# Side-chain changes in a minibinder against a KTSC domain-containing protein

The target was a KTSC domain-containing protein from Gammaproteobacteria, or possibly one domain of it. Its site combined a helical surface rich in aromatic and aliphatic side chains with strands and loops bearing hydrophobic residues, serines and acidic groups.

Target sequence: MANSTHGLTDMCIEIYYESDPIMGVNTSYDLNGKRHYDFFSSLYLFNVWASFEFSNSELIEVTNNNYHQLVEQGKI

The binder was a three-helix protein of 72 residues that began as: MSKYEEILREILSEEELKEFEDLRGFIKELDALAEIAVEEGNIEEALELIEIIKEKTRDFFEKIIERHKKNN

All structures and changes in binding described here were predicted by computation, and none was measured. Each trial introduced mutations into the parent sequence, meaning the best binder at that point.

## 1. D31S, V38R and L47F

Binder Asp31 hydrogen-bonded to target Ser41 and Ser42, Val38 rested against target Tyr44 and Val48, and Leu47 met target Trp49. On this prediction, the mutations would make binding far weaker. No reliable pose emerged. Serine may have been too short for the hydrogen bonds, arginine too polar for its hydrophobic surroundings, or phenylalanine too bulky.

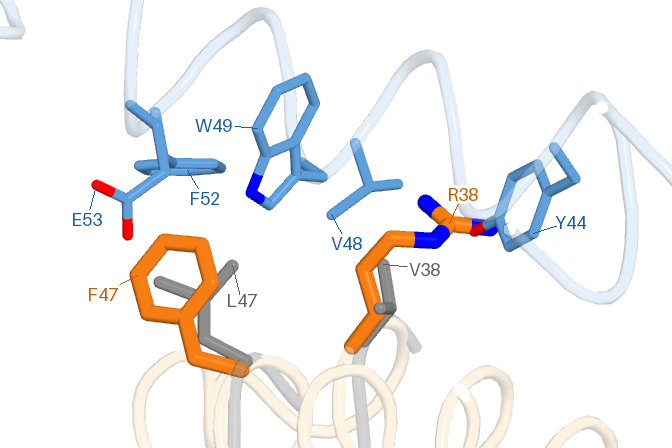
V38R and L47F are laid onto the parent pose near target Tyr44, Val48 and Trp49, with old side chains gray, new ones orange and target residues blue. Each close-up shows one of several predicted models, with close polar atoms joined by dashes; the discussion ignores those that don't recur across predictions.

## 2. L8I, R24K and T57S

Binder Leu8 grazed target Met23, while Arg24 and Thr57 lay against target Ile22 and Phe39, respectively. The predicted interaction between the target and this variant suffered greatly. The binder could not be placed with confidence, so no contacts explained why such conservative mutations cost so much.

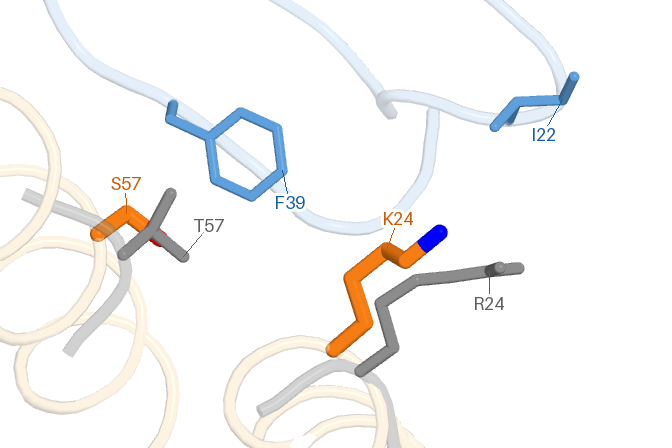
T57S and R24K are shown with target Ile22 and Phe39.

## 3. L8R, R24K and D31K

Binder Leu8 and Arg24 bordered target Met23 and Ile22, and Asp31 bonded to both target serines. Modelled engagement of the target waned sharply, leaving no dependable pose. Lysine cannot accept hydrogen bonds as aspartate does, which made D31K a plausible contributor.

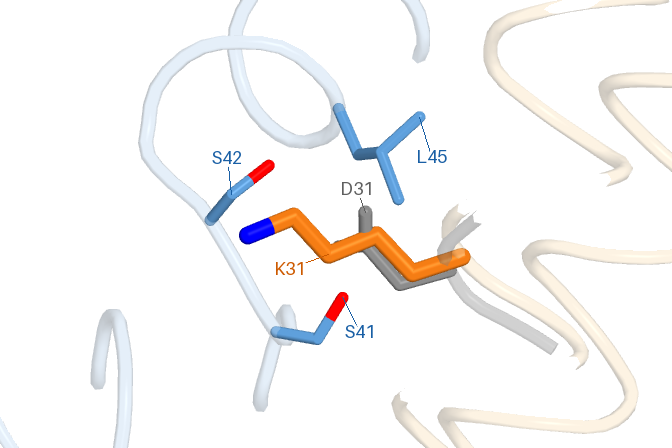
D31K is shown with target Ser41, Ser42 and Leu45.

## 4. A34V, E35I and V38A

Ala34, Glu35 and Val38, on the binder's second helix, together covered target Tyr44, Leu45 and Val48. The mutations were predicted to make binding much weaker, and the pose was uncertain. Adjacent β-branched residues may have strained the helix or crowded target Leu45.

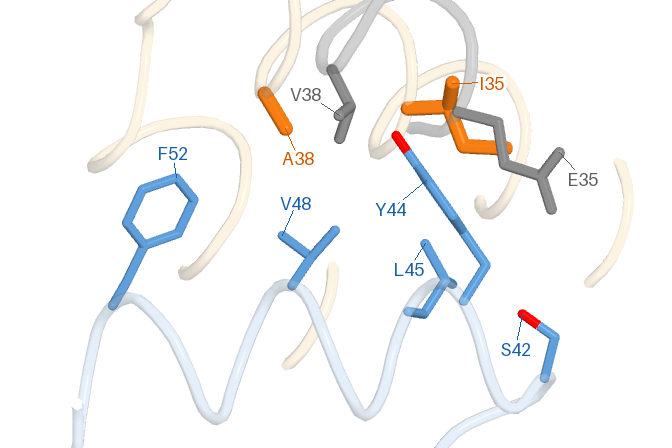
E35I and V38A appear beside target Tyr44, Leu45 and Val48.

## 5. S2N, L47M and E48K

Binder Ser2 touched target Ile22 and Leu47 touched target Trp49, whereas Glu48 had no regular partner. The computed interaction was essentially unaffected, and the parent sequence was retained. Binder Met47 reached target Phe52 as well as Trp49, but Asn2 left the interface, and Lys54 and Phe61 lost target Phe39 and Met23. Gains and losses may have cancelled.

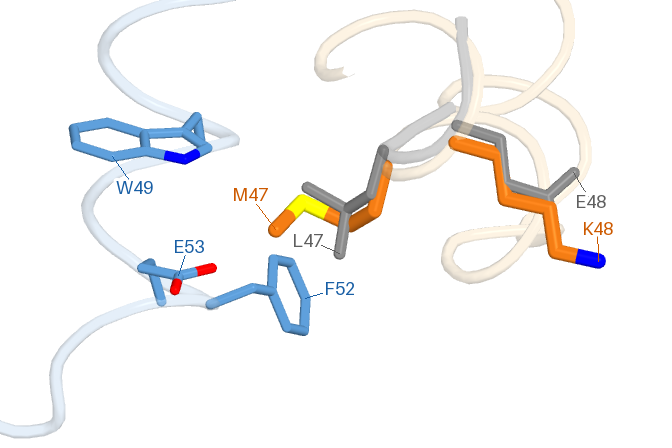
L47M and E48K are shown with target Trp49, Phe52 and Glu53.

## 6. S2L, Y4V and R24E

Binder Ser2 and Arg24 both contacted target Ile22, and Tyr4 lay across target Asp20 and Met23. Predicted engagement by this variant waned. Binder Val4 kept only target Met23, while Leu2, Glu24 and the unchanged Glu5 all lacked contact with target Ile22. Uncovering that loop residue probably contributed.

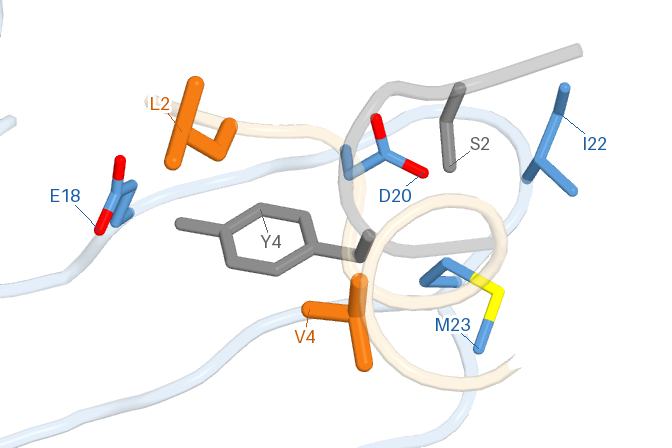
Y4V and S2L appear with target Asp20, Ile22 and Met23.

## 7. R24M, D31F and K54R

Binder Arg24 touched target Ile22, Asp31 bonded to the target serines, and Lys54 formed a salt bridge with target Asp38. On this prediction, the mutations would weaken binding severely. No trustworthy pose was obtained. A large ring unable to hydrogen-bond seemed poorly suited to the serine loop, although the two other mutations could also have mattered.

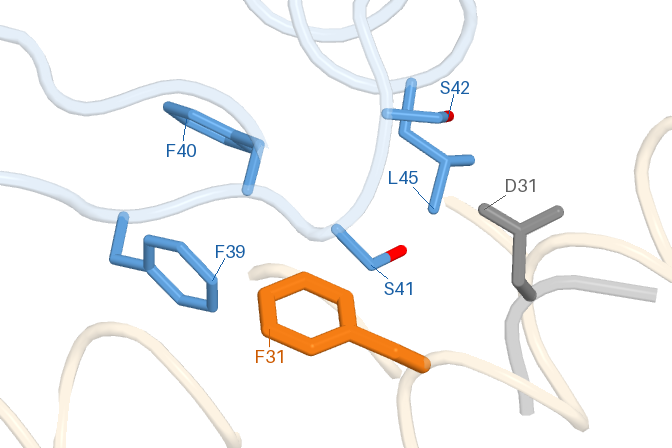
D31F is shown among target Phe39, Ser41, Ser42 and Leu45.

## 8. Y4H, E5D and L47F

Binder Tyr4 and Glu5 covered target Asp20, Ile22 and Met23, and Leu47 met target Trp49. The modelled interaction suffered heavily, and the new contacts could not be assigned. Both variants carrying L47F had fared badly, suggesting, without isolating the cause, that a rigid ring fitted poorly beside the target's tryptophan.

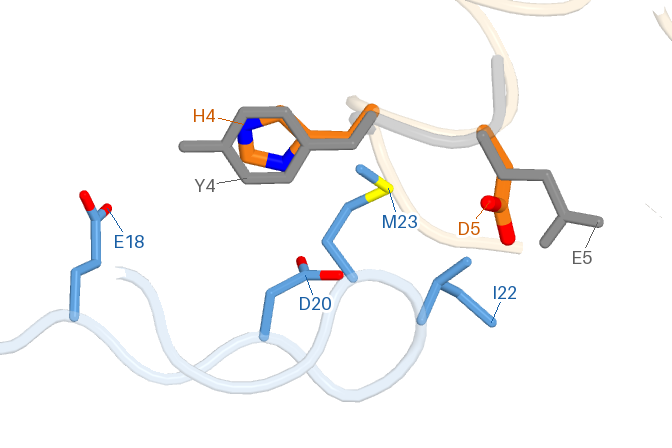
Y4H and E5D are laid onto the parent pose near target Asp20, Ile22 and Met23.

## 9. Y4F, E35L and I53P

Binder Tyr4 contacted target Asp20 and Met23, Glu35 met target Tyr44 and Leu45, and Ile53 met target Phe39 and Ser41. Computed engagement waned. The binder shifted, bringing Phe4 against a patch including target Tyr17, Glu18 and Asn26. Binder Leu35 kept only target Tyr44, Pro53 made no lasting contact, and Asp31 lost its bond to target Ser42. Proline probably distorted the third helix, at a cost the new contacts did not repay.

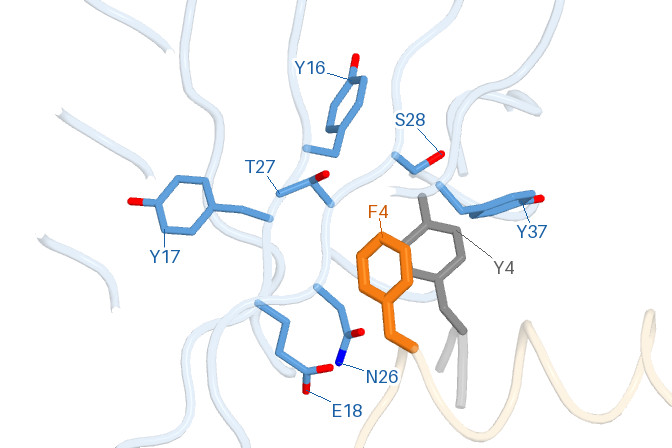
Y4F is shown near target Tyr17, Glu18 and Asn26, with the old binder laid onto the new pose.

## 10. S2N, D22K and D31V

Binder Ser2 touched target Ile22, Asp22 lay outside the interface, and Asp31 bonded to the target serines. The mutations were expected to make binding far weaker, and no pose was reliable. Because S2N had been tolerated in trial 5, suspicion fell mainly on valine, which removed the hydrogen-bonding group at position 31.

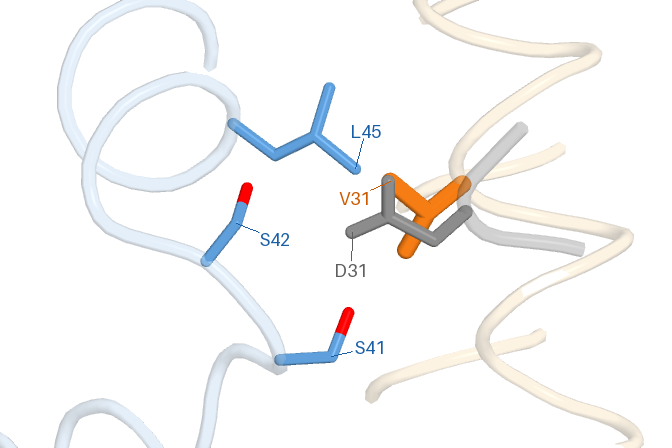
D31V appears beside target Ser41, Ser42 and Leu45.

## 11. E5Y, R24K and A34R

Binder Glu5 and Arg24 leaned on target Ile22, and Ala34 on target Leu45. The predicted interaction suffered greatly, with no clear placement of the binder. Arginine may not have fitted the space that alanine occupied, although R24K had also accompanied two earlier large losses.

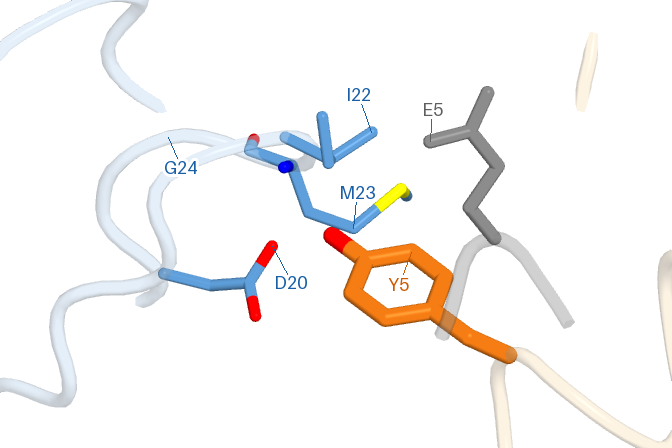
E5Y is laid onto the parent pose beside target Asp20, Ile22 and Met23.

## 12. E21R, K56E and T57H

Binder Thr57 rested on target Phe39, while Glu21 and Lys56 made no consistent target contact. Modelled engagement intensified, and this variant became the parent sequence. Binder His57 remained on target Phe39, and Arg21 and Glu56 stayed outside the interface. Binder Tyr4, Lys54 and Phe61 lost target Asp20, Phe39 and Met23, respectively, so the contacts alone did not explain the gain. Imidazole may have suited the phenyl ring, or the charge reversals may have stabilized the binder.

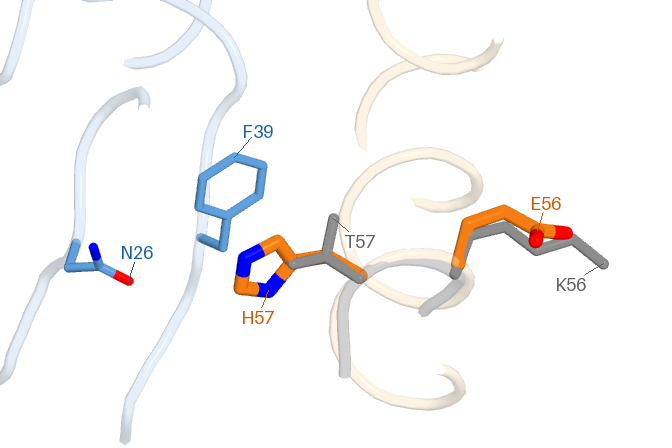
T57H and K56E are shown with target Asn26 and Phe39.

## 13. L8Y, L47M and H57Y

Binder Leu8 brushed target Met23, Leu47 met target Trp49, and His57 met target Phe39. On this prediction, the mutations would make binding weaker. Contacts nevertheless spread, with binder Tyr8 on target Ile22 and Met23, and Met47 on target Trp49, Phe52 and Glu53. Binder Tyr57 kept target Phe39, but Ile53 lost it, and binder Glu51 approached target Glu53. Crowding by tyrosine and repulsion between the carboxylates may have outweighed the added packing.

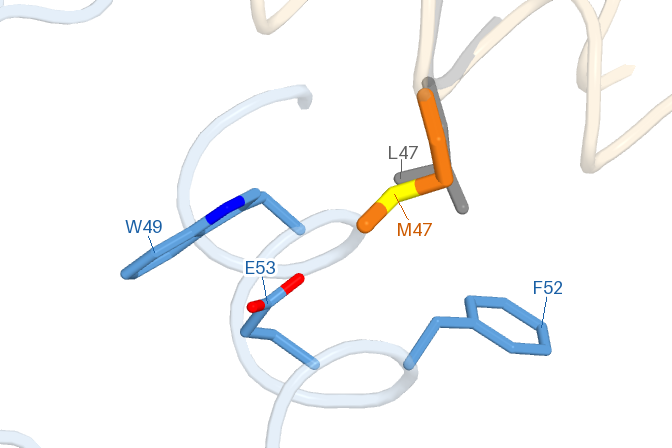
L47M appears with target Trp49, Phe52 and Glu53.

## 14. I43M, E55K and R58K

Binder Ile43 touched target Phe52, Arg58 skimmed target Asp38, and Glu55 had no stable partner. The computed interaction was largely unaffected, and the mutations were not kept. Binder Met43 retained target Phe52, and neither new lysine engaged the target. Binder Ile27 gained target Phe39, while Leu47 exchanged target Trp49 for Phe52, suggesting that packing was merely redistributed.

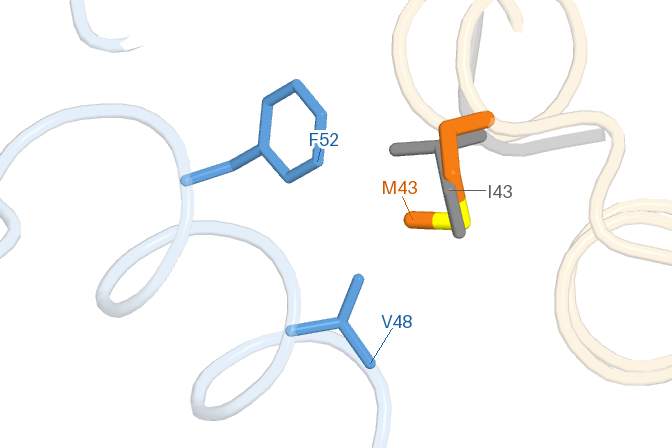
I43M is shown beside target Val48 and Phe52.

## 15. D31Q, V38A and I43V

Binder Asp31 bonded to both target serines, Val38 touched target Tyr44 and Val48, and Ile43 touched target Phe52. Predicted engagement persisted almost unchanged, and the parent sequence stood. The smaller Ala38 and Val43 kept the same partners. Binder Gln31 bonded only to target Ser41, but Glu35 took up the bond to target Ser42. Unlike the earlier replacements at position 31, glutamine offered a side-chain carbonyl, which may explain its tolerance.

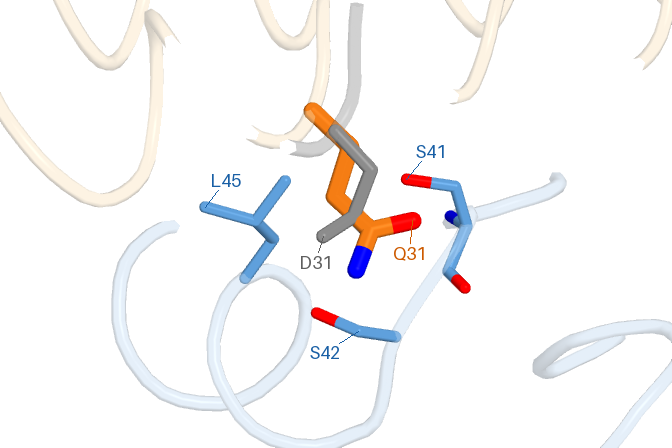
D31Q is shown with target Ser41, Ser42 and Leu45.

## 16. A32I, I43M and L47M

Binder Ile43 and Leu47 contacted target Phe52 and Trp49, respectively, while Ala32 lay off the interface. The mutations were predicted to make binding stronger, and all were carried into the parent sequence. Binder Met43 held target Phe52, Met47 spanned target Trp49, Phe52 and Glu53, and Tyr4 gained a hydrogen bond to target Glu18. The flexible methionines may have jointly moulded to the aromatic surface, since neither had accompanied a gain without the other. Binder Ile32 made no regular contact but could have helped indirectly.

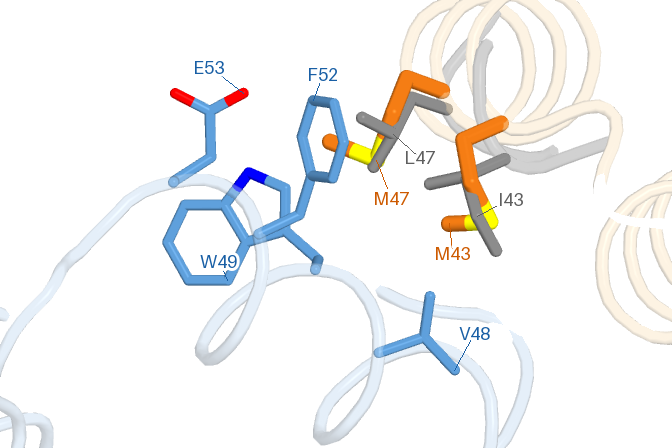
L47M and I43M appear against target Val48, Trp49, Phe52 and Glu53.

## 17. S2N, H57Y and R58K

Binder Ser2 now hydrogen-bonded to target Asp20, His57 lay on target Phe39, and Arg58 had no lasting partner. The modelled interaction suffered severely. In a shifted pose, binder Asn2 met target Tyr37, Tyr57 covered target Phe39 and Ser41, and Lys58 formed a salt bridge with target Asp38. Binder Asp31 lost its packing on target Ser41 and its bond to Ser42, and Tyr4 its bond to target Glu18. The larger ring at position 57 may have displaced the binder from the serine loop.

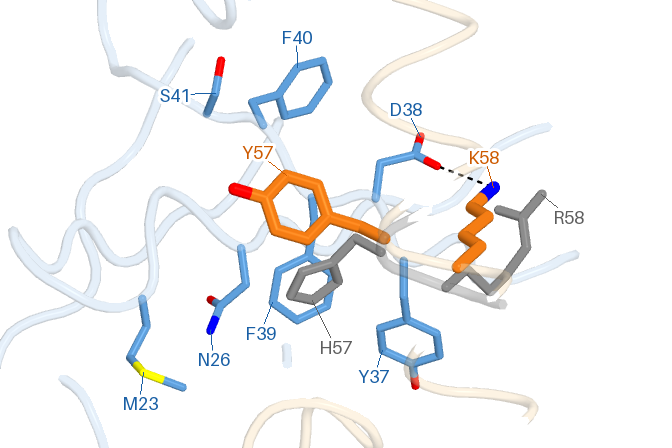
H57Y and R58K are shown with target Tyr37, Asp38, Phe39 and Ser41.

## 18. L8Y, H57Y and R58K

Binder Leu8 lightly touched target Met23, His57 met target Phe39, and Arg58 was unengaged. Computed engagement waned, and the parent sequence was retained. Binder Tyr8 settled on target Met23, Tyr57 spread over target Phe39, Phe40 and Ser41, and Lys58 grazed target Phe39. Binder Glu51 bonded to target Trp49 but again neared target Glu53, and binder Ile53 again lost target Phe39. Every H57Y variant had lost ground, consistent with crowding, although that mutation was never tried alone.

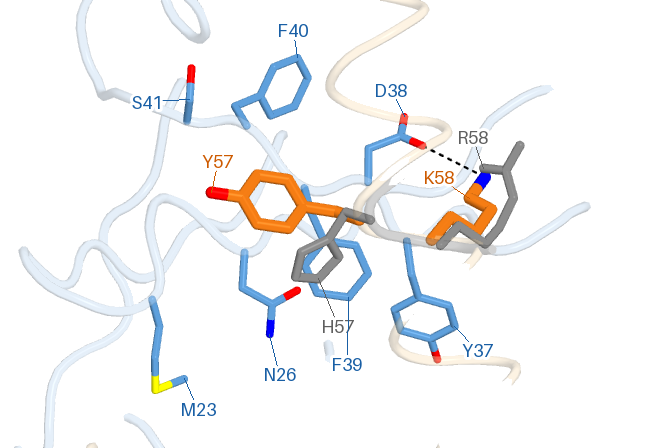
H57Y and R58K appear beside target Asp38, Phe39, Phe40 and Ser41.

## The final design and its interface

The best design came from trial 16 and carried E21R, A32I, I43M, L47M, K56E and T57H. It was predicted to bind far better than the starting design, through a confidently modelled interface.

Final sequence: MSKYEEILREILSEEELKEFRDLRGFIKELDILAEIAVEEGNMEEAMELIEIIKEEHRDFFEKIIERHKKNN

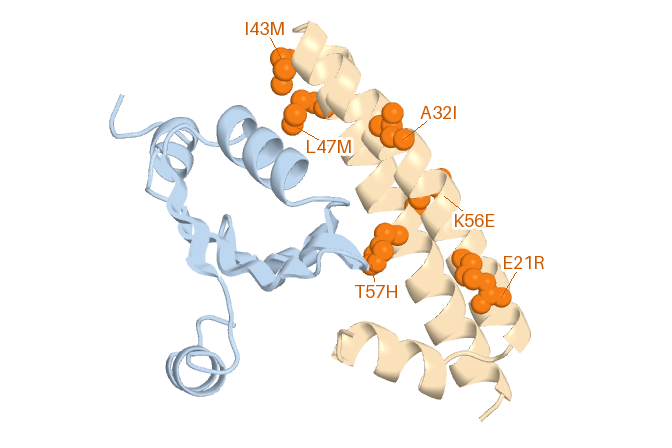
The whole final complex is shown with the target pale blue, the binder pale orange and the side chains that differ from the start as orange spheres.

Because mutations always came in groups, preferences at single positions remained inferences. The predictions favored a carbonyl-bearing hydrogen-bond acceptor at binder position 31, facing target Ser41 and Ser42, with aspartate retained and glutamine tolerated. Against the target helix they favored hydrophobic packing: small residues at binder positions 34 and 38, isoleucine at 50, and paired methionines at 43 and 47 over target Trp49 and Phe52. Along the target strand, the favored binder placed Ile27, Ile53 and His57 around target Phe39 and paired Lys54 with target Asp38. Its Ser2 and Tyr4 supplied hydrogen bonds to target Asp20 and Glu18, while Glu5 and Phe20 covered target Met23.

The predictions disfavored binders with serine, lysine, valine or phenylalanine at 31, larger residues at 34, arginine at 38, phenylalanine at 47, proline at 53, or serine or tyrosine at 57. Every variant that replaced binder Tyr4, Glu5, Leu8, Arg24 or Glu35 also fared worse. Overall, they favored flexible packing on the target's aromatic helix with the serine-loop bonds intact, over bulky rings that added contacts while established ones were lost.